# Design review: a nanobody against the IS66 accessory protein TnpB

Target, IS66 family accessory protein TnpB from a Clostridiaceae bacterium: MLNLNSEQKIFLAKGVTDLRKSITSLSILVAQEFELDPHDRNVYVFCNRRRNRIKILQYDHNGFILYLKALDQGKFIWPKENESDLLEVTNKELGWLLHGLSLVEKRSETGEKKYYSY

Starting nanobody: EVQLVESGGGLVQPGGSLRLSCAASGRTSSILPYGWFRQAPGQEREFVALILLSSGITDYSDSAKGRFTISRDNAKNTVYLQMNSLKPEDTGVYFCAALDEDSTTFNYWGQGTQVTVSS

Modelled complex:
């Protein structure tokens, strides 16, 4: 079960991550690219190129938990890569990002409808 | 409980720039994102930009990308929309909006500021 309490920090990996990576590969990414301890019980969140899937990595007291969320429709709002590799977010911001924002867009003449829903 | 006051609208020629400001007051500690929306006469409001206050994550509509920049000054409880390379189709009333942490939609709205782009 994903544990999002006030003591853990939550980091978004900016930009695109190849989500075919396993727990081992993602933990190595935390250690080598972010220069952080993947066992520090902090929450690390990764998003794919299409922004329709995320993985959340957290070390529990005795192992890693890997949480996957895949959207049926729409895309996650996600920070672009810049000067740093990580962006710290609050627990409330992560909750909002995971549940989405209900943005009503007008239906195009082709009938395509895009929305972010919670 | 939260009041939003927009300013900075006006008349500008095509290709010009404007900077909108949204001053927030009241119980602002529970607000997650601020956003800008706009509405042309006879049309529904459309999303322009949003910003998450703590992280600074932003998102833009397709029409705003590359021309508009949303920013914030958390010390002043103020959000800005820098609008460059303005076009006549940007004409409309621009509303500042805020989303309370307990809401799934923007539930606080300002009165709006008029932006008119014409030669």
């Amino acid at each position: 079960m994903l544990n999002l309490n006030s003591e853990q920090k939550i980091f978004l990996a900016k930009g695109v991550t190849d989500l075919r990576k396993s727990i081992t590969s993602l933990s190595i990414l935390v250690a080598q690219e972010f220069e952080l301890d993947p066992h520090d019980r902090n929450v690390y969140v990764f998003c794919n190129r299409r922004r329709n899937r995320i993985k959340i990595l957290q070390y529990d007291h005795n192992g890693f938990i890997l949480y996957l969320k895949a959207l049926d429709q729409g895309k996650f709002i996600w920070p672009k890569e810049n000067e740093s590799d990580l962006l710290e977010v609050t627990n409330k911001e992560l909750g909002w990002l995971l549940h989405g924002l209900s943005l009503v867009e007008k239906r195009s003449e082709t009938g395509e409808k895009k929305y972010y829903s919670y | 409980e939260v009041q939003l006051v927009e300013s900075g609208g006006g008349l500008v020629q095509p290709g010009g720039s404007l900077r909108l400001s949204c001053a927030a007051s009241g119980r602002t500690s529970s607000i997650l994102p601020y956003g800008w929306f706009r509405q042309a006469p006879g049309q529904e409001r459309e999303f322009v930009a949003l910003i998450l206050l703590s992280s600074g994550i932003t998102d833009y509509s397709d029409s705003a990308k590359g021309r508009f920049t949303i920013s914030r000054d958390n010390a002043k409880n103020t959000v800005y929309l820098q609008m460059n390379s303005l076009k006549p189709e940007d004409t409309g009333v621009y509303f500042c909006a805020a989303l309370d942490e307990d809401s799934t939609t923007f539930n606080y709205w300002g009165q709006g500021t008029q932006v008119t782009v014409s030669s």

The site combined the target's helical Lys92, Glu93, Trp96 and Leu97 with loop residues Ile77 and Pro79 and strand residue Leu87. The binder met it mainly through CDR2, with help from CDR1 and CDR3. Numbering is sequential along each chain, without an antibody scheme. All structures and binding effects here are computed estimates that await experimental testing.

## L52P+S54A

In CDR2, Leu52 lay against target Glu93, Trp96 and Leu97, and Ser54 made a backbone hydrogen bond to Glu93. The pair was predicted to weaken binding. Ala54 kept its bond, but the binder shifted and Pro52 touched only target Ile77. Proline probably could not replace leucine's reach to the helix.

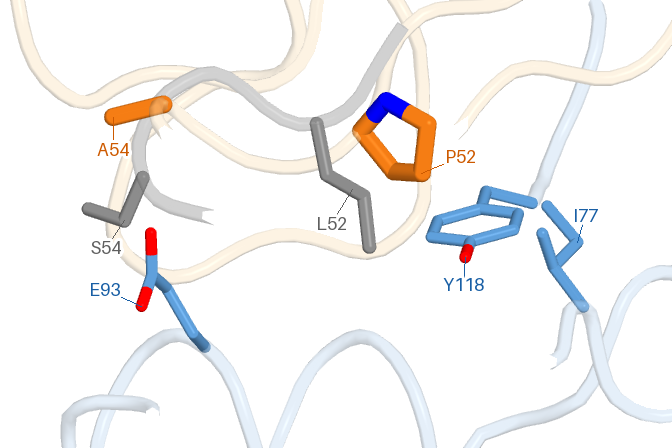
L52P+S54A near target Ile77 and Glu93, with the old binder overlaid on the new pose, old side chains gray, new ones orange and target residues blue. The close-ups each come from a single predicted structure, whose polar contacts are dashed; the description keeps to bonds found in a majority of the models.

## L52K+S55V+F106V

Besides Leu52, this variant replaced Ser55, which touched target Leu87 and hydrogen-bonded to Glu93, and CDR3's Phe106, which had no stable contact. It fell far below the starting design in predicted binding, with no reliable placement. Burying a charge and removing a hydroxyl could both have hurt.

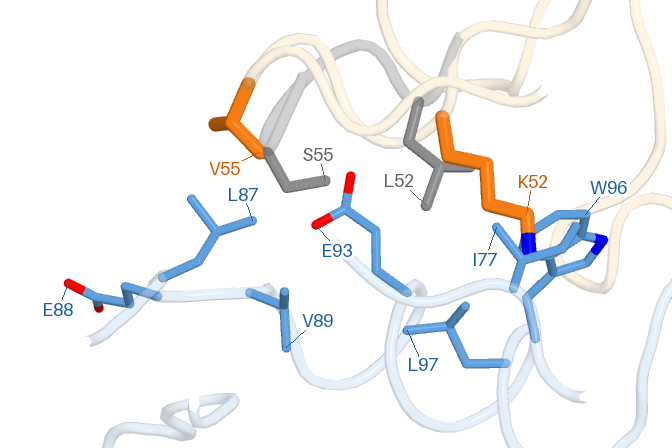
S55V and L52K overlaid on the earlier pose, near target Leu87, Glu93 and Trp96.

## L52M+I57V

Leu52 covered the target helix, while CDR2's Ile57 rested on target Pro79 and Leu87. The variant was modelled as strongly affinity-reducing, and its pose was uncertain. Both mutations preserved hydrophobicity, suggesting that shape mattered too.

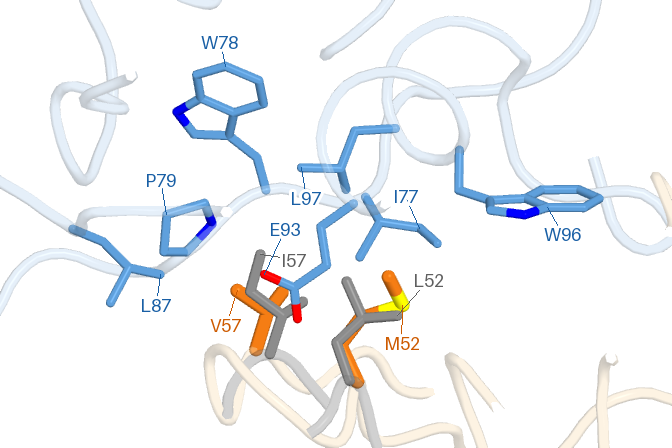
L52M+I57V near target Pro79, Leu87 and Trp96.

## L99E+F106L

In CDR3, Leu99 grazed target Trp96, and Phe106 made no lasting contact. Predicted binding went down sharply, and no dependable complex emerged. Such sparse contacts explained little, though a charge at 99 may have disturbed the loop.

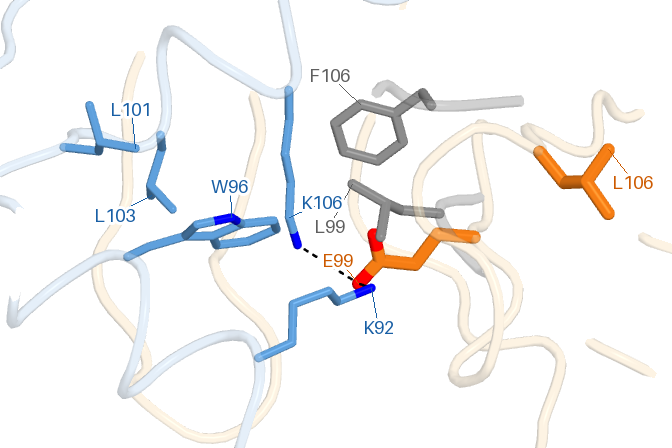
L99E+F106L near target Lys92 and Trp96.

## S54R+I57V

Ser54 bonded to target Glu93 through its backbone, and Ile57 covered Pro79 and Leu87. The expected result was weaker binding, with the pose unresolved. Arginine offered no evident benefit despite the nearby glutamate, and valine may have been too short.

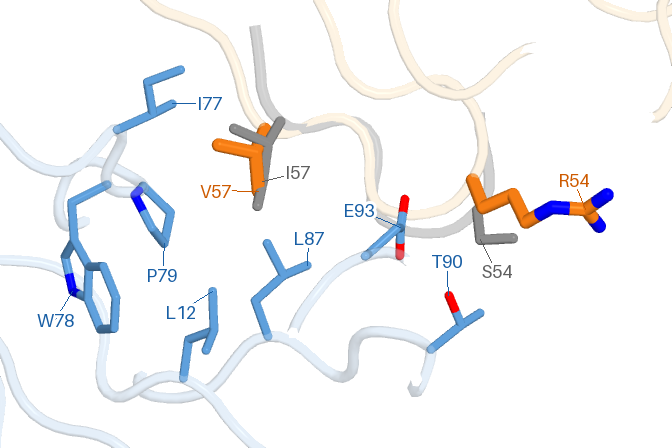
S54R+I57V near target Pro79, Leu87 and Glu93.

## S54K+S55E

Both CDR2 serines hydrogen-bonded to target Glu93. This variant underperformed the starting design in the predictions and could not be placed reliably. Glu55 would have exchanged a hydrogen-bond donor for a like charge beside Glu93, a plausible penalty.

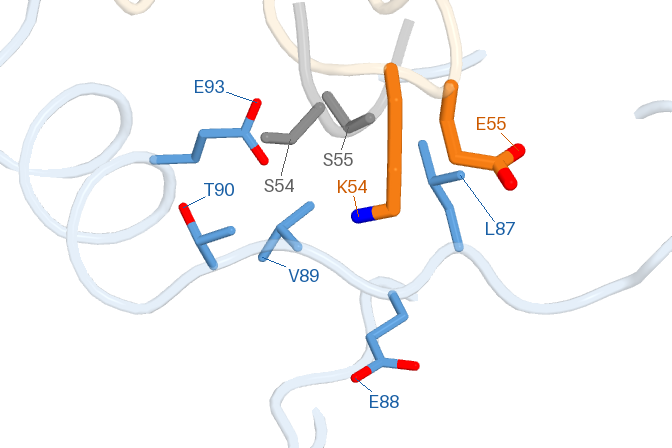
S54K+S55E overlaid on the earlier pose, near target Leu87 and Glu93.

## S54A+I57L

These mutations again altered Ser54, bonded to target Glu93, and Ile57, over Pro79 and Leu87. The change was computed to enhance affinity and became the best design so far. Ala54 retained the backbone bond, which needed no hydroxyl. Leu57 kept isoleucine's contacts and added target Ile77 and Leu97. Branching farther from the backbone probably filled this hydrophobic patch better, although neither mutation was tested alone.

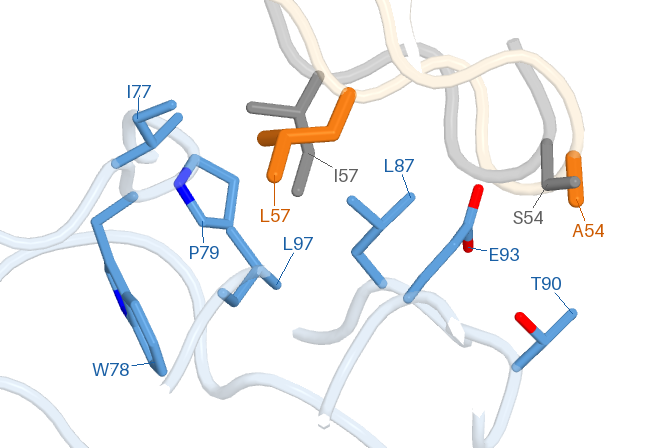
S54A+I57L near target Ile77, Pro79, Leu87, Glu93 and Leu97.

## P33L+L99V+F106Y

CDR1's Pro33 rested on target Trp96, Leu99 only brushed it, and Phe106 had no steady partner. Predicted binding went up, and all three mutations were carried forward. Leu33 stayed on Trp96, Val99 and Tyr106 remained peripheral, and a shift brought binder Leu32 against target Glu93. Better seating of CDR1 was a possible cause, but the credit belonged to the set.

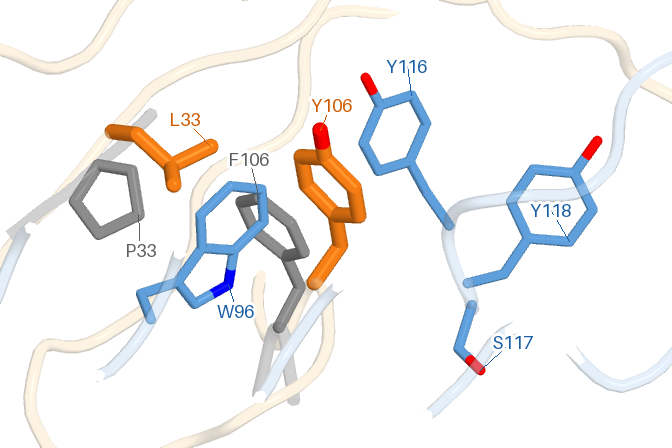
P33L and F106Y near target Trp96, Tyr116 and Tyr118.

## L50I+S103N

CDR2's Leu50 now touched only target Ile77, while CDR3's Ser103 grazed Trp96. Binding was predicted to remain about the same, so the pair was not kept. In a shifted pose, Ile50 added Trp96, and binder Asp59 gained a salt bridge to target Arg51 and a hydrogen bond to Trp78's backbone. However, Leu52 lost target Trp96, and Leu57 lost Ile77 and Leu97. The gains and losses apparently cancelled.

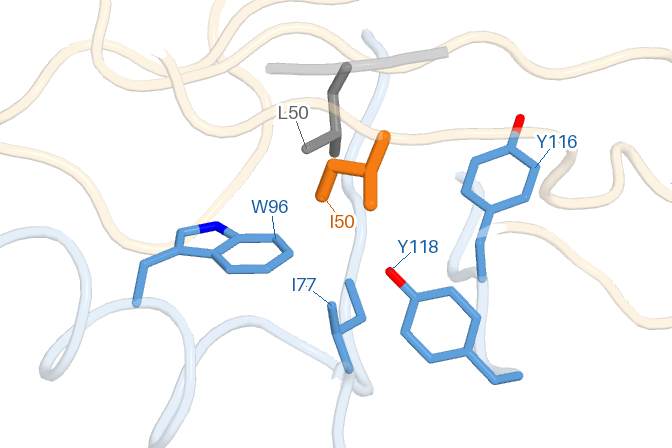
L50I near target Ile77 and Trp96.

## L32R+L50Q

CDR1's Leu32 lay across target Lys92, Glu93 and Trp96, and Leu50 met Ile77. The variant trailed the best design so far by a wide predicted margin, with no trustworthy pose. Polar replacements probably suited these nonpolar contacts poorly.

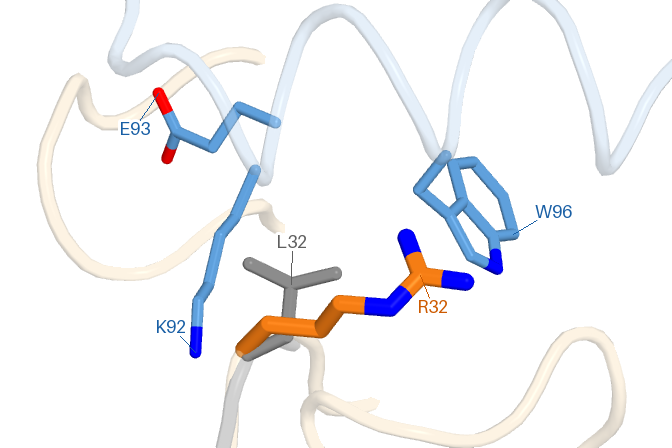
L32R overlaid on the earlier pose, near target Lys92, Glu93 and Trp96.

## L32F+T104D

Leu32 spanned target Lys92, Glu93 and Trp96, while CDR3's Thr104 lightly touched target Trp96, His99 and Leu103. The change was modelled as affinity-reducing. The pose moved, Phe32 missed Glu93, and Asp104 only grazed Trp96. Binder Glu101 traded packing on target Lys92 for a backbone hydrogen bond. The ring may have fitted less neatly than leucine.

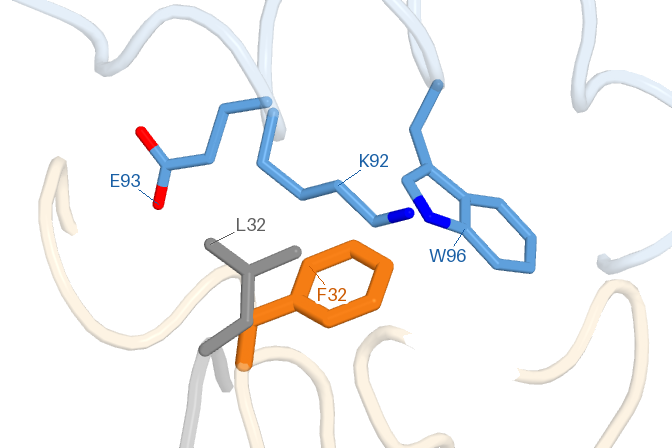
L32F near target Lys92, Glu93 and Trp96.

## S30V+D100H

Neither Ser30 in CDR1 nor Asp100 in CDR3 contacted the target consistently. Predicted binding rose, making this the best design so far. The new residues also lacked steady contacts, so the interface did not explain the gain. An effect on loop shape or overall charge was possible.

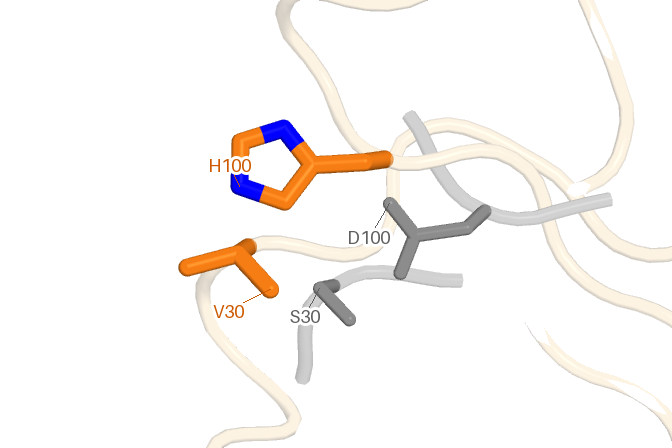
S30V+D100H, with no target residue near enough to draw.

## L33E+S103D

Leu33 sat on target Trp96, which Ser103 skimmed. The pair was expected to weaken binding greatly, and no convincing pose was found. Carboxylates beside a tryptophan would probably shed water without gaining a charged partner.

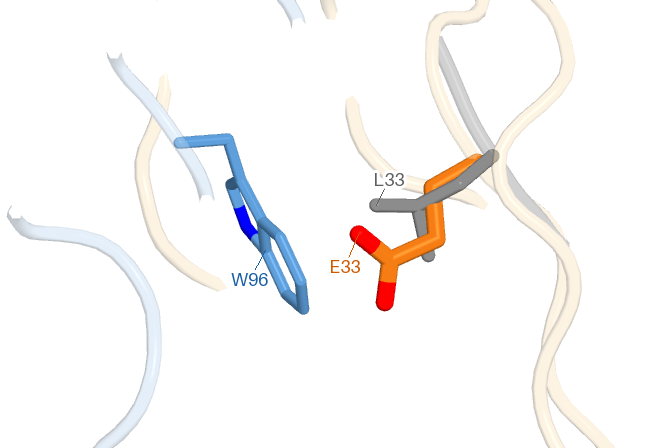
L33E overlaid on the earlier pose, near target Trp96.

## E101D+T105V

In CDR3, Glu101 leaned on target Lys92, and Thr105 had no regular contact. This variant came out below the best design so far in predicted binding. Asp101 formed a salt bridge with Lys92, and Val105 reached target Tyr116. Yet binder Asp102 lost its own bridge to Lys92, and Leu52 lost target Leu97. The bridge had seemingly just changed hands while central packing suffered.

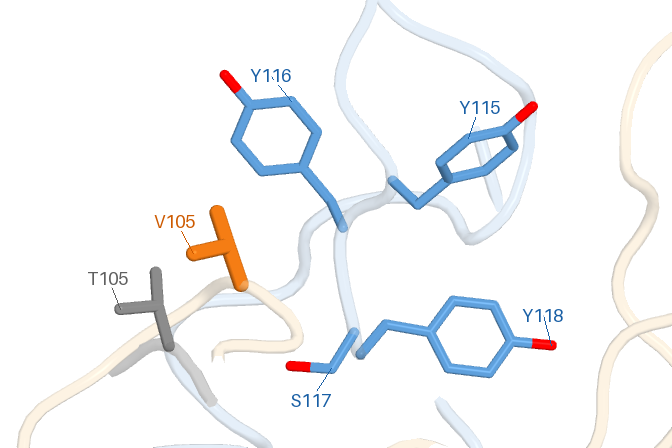
T105V near target Tyr115, Tyr116 and Tyr118.

## L52R+L53N

Leu52 contacted target Glu93, Trp96 and Leu97, while its CDR2 neighbour Leu53 brushed Glu93. The change was computed to reduce affinity greatly, leaving the pose in doubt. Any attraction between arginine and Glu93 probably could not repay the loss of hydrophobic packing.

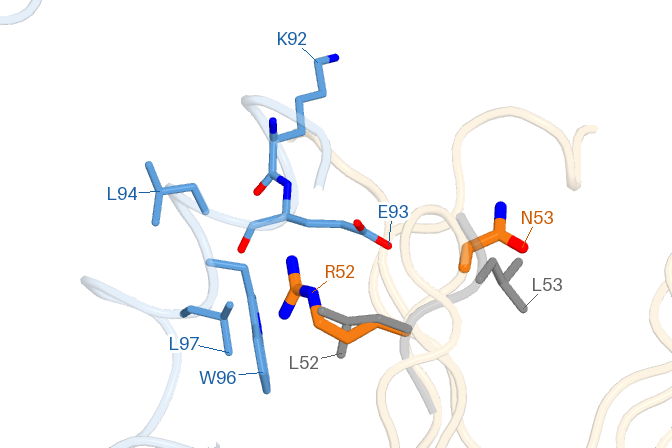
L52R+L53N overlaid on the earlier pose, near target Glu93, Trp96 and Leu97.

## L32K+T104Y

Leu32 covered target Lys92, Glu93 and Trp96, and Thr104 now rested on target His99. Predicted binding dropped steeply. Lys32 kept only Trp96, while Tyr104 spread over target Gly95, Trp96 and His99. The shifted binder gained contacts, including an Asp59 salt bridge to target Arg51, but Leu52, Ser55 and Leu57 lost target Leu97, Leu87 and Ile77, respectively. Repulsion from Lys92 or tyrosine's bulk may have unseated CDR2.

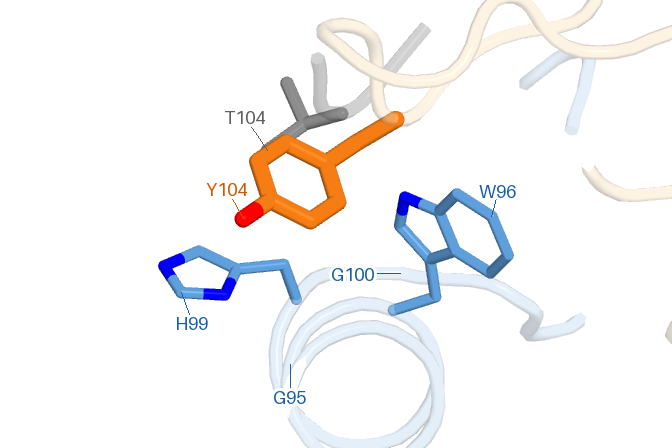
T104Y near target Gly95, Trp96 and His99.

## L50F+D59R

CDR2's Leu50 and Asp59 both touched target Ile77. The pair was predicted to weaken binding substantially. Phe50 added target Trp96, but Leu57 lost Ile77, and Arg59 sat close to target Arg51. Crowding and charge repulsion were both plausible causes.

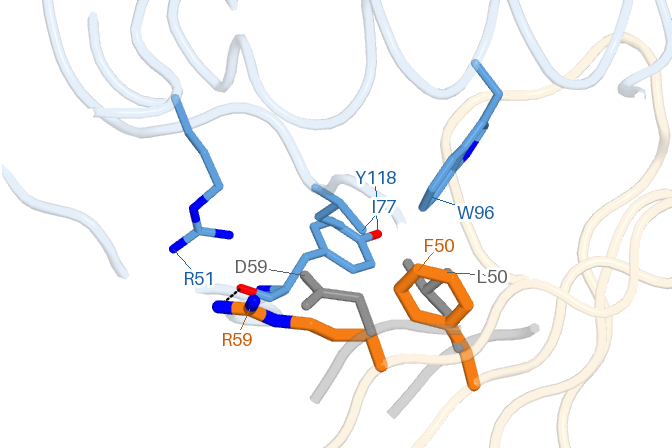
L50F+D59R near target Arg51, Ile77 and Trp96.

## The resulting design

The best design overall carried S30V+P33L+S54A+I57L+L99V+D100H+F106Y. Its predicted binding was far better than the start's, and its interface was modelled with confidence.

Final sequence: EVQLVESGGGLVQPGGSLRLSCAASGRTSVILLYGWFRQAPGQEREFVALILLASGLTDYSDSAKGRFTISRDNAKNTVYLQMNSLKPEDTGVYFCAAVHEDSTTYNYWGQGTQVTVSS

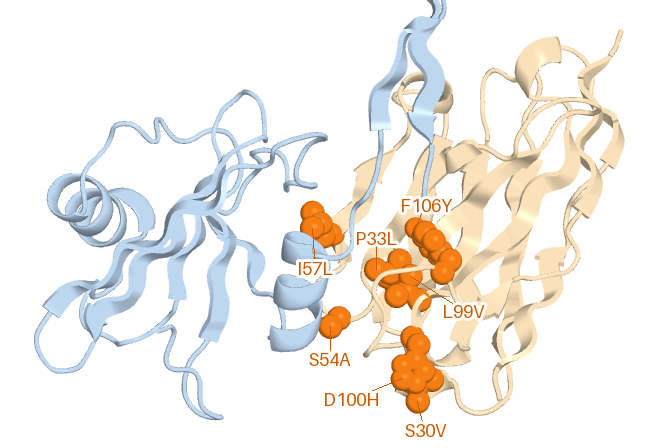
The final complex, with the target pale blue, the binder pale orange and side chains that differ from the start as orange spheres.

## What this target wants

The predictions favored leucines over the target's hydrophobic surface: binder positions 32 and 33 on Trp96, 52 on Trp96 and Leu97, and 57 across Ile77, Pro79, Leu87 and Leu97. Position 50, beside target Ile77, accepted leucine or isoleucine. Target Glu93 was best served by a small residue at 54, bonding through its backbone, and serine at 55. The binder's acidic Glu101 and Asp102 met target Lys92, and Thr104 rested on target His99.

The predictions disfavored variants with charges at binder positions 32, 33, 52, 54, 55 or 99, rings at 32, 50 or 52, valine at 57, or arginine at 59 facing target Arg51. Even methionine at 52 belonged to a poor variant. Because mutations always came in groups, these preferences remain inferences. Added peripheral contacts brought no predicted gain when CDR2 lost part of its hold on the hydrophobic patch.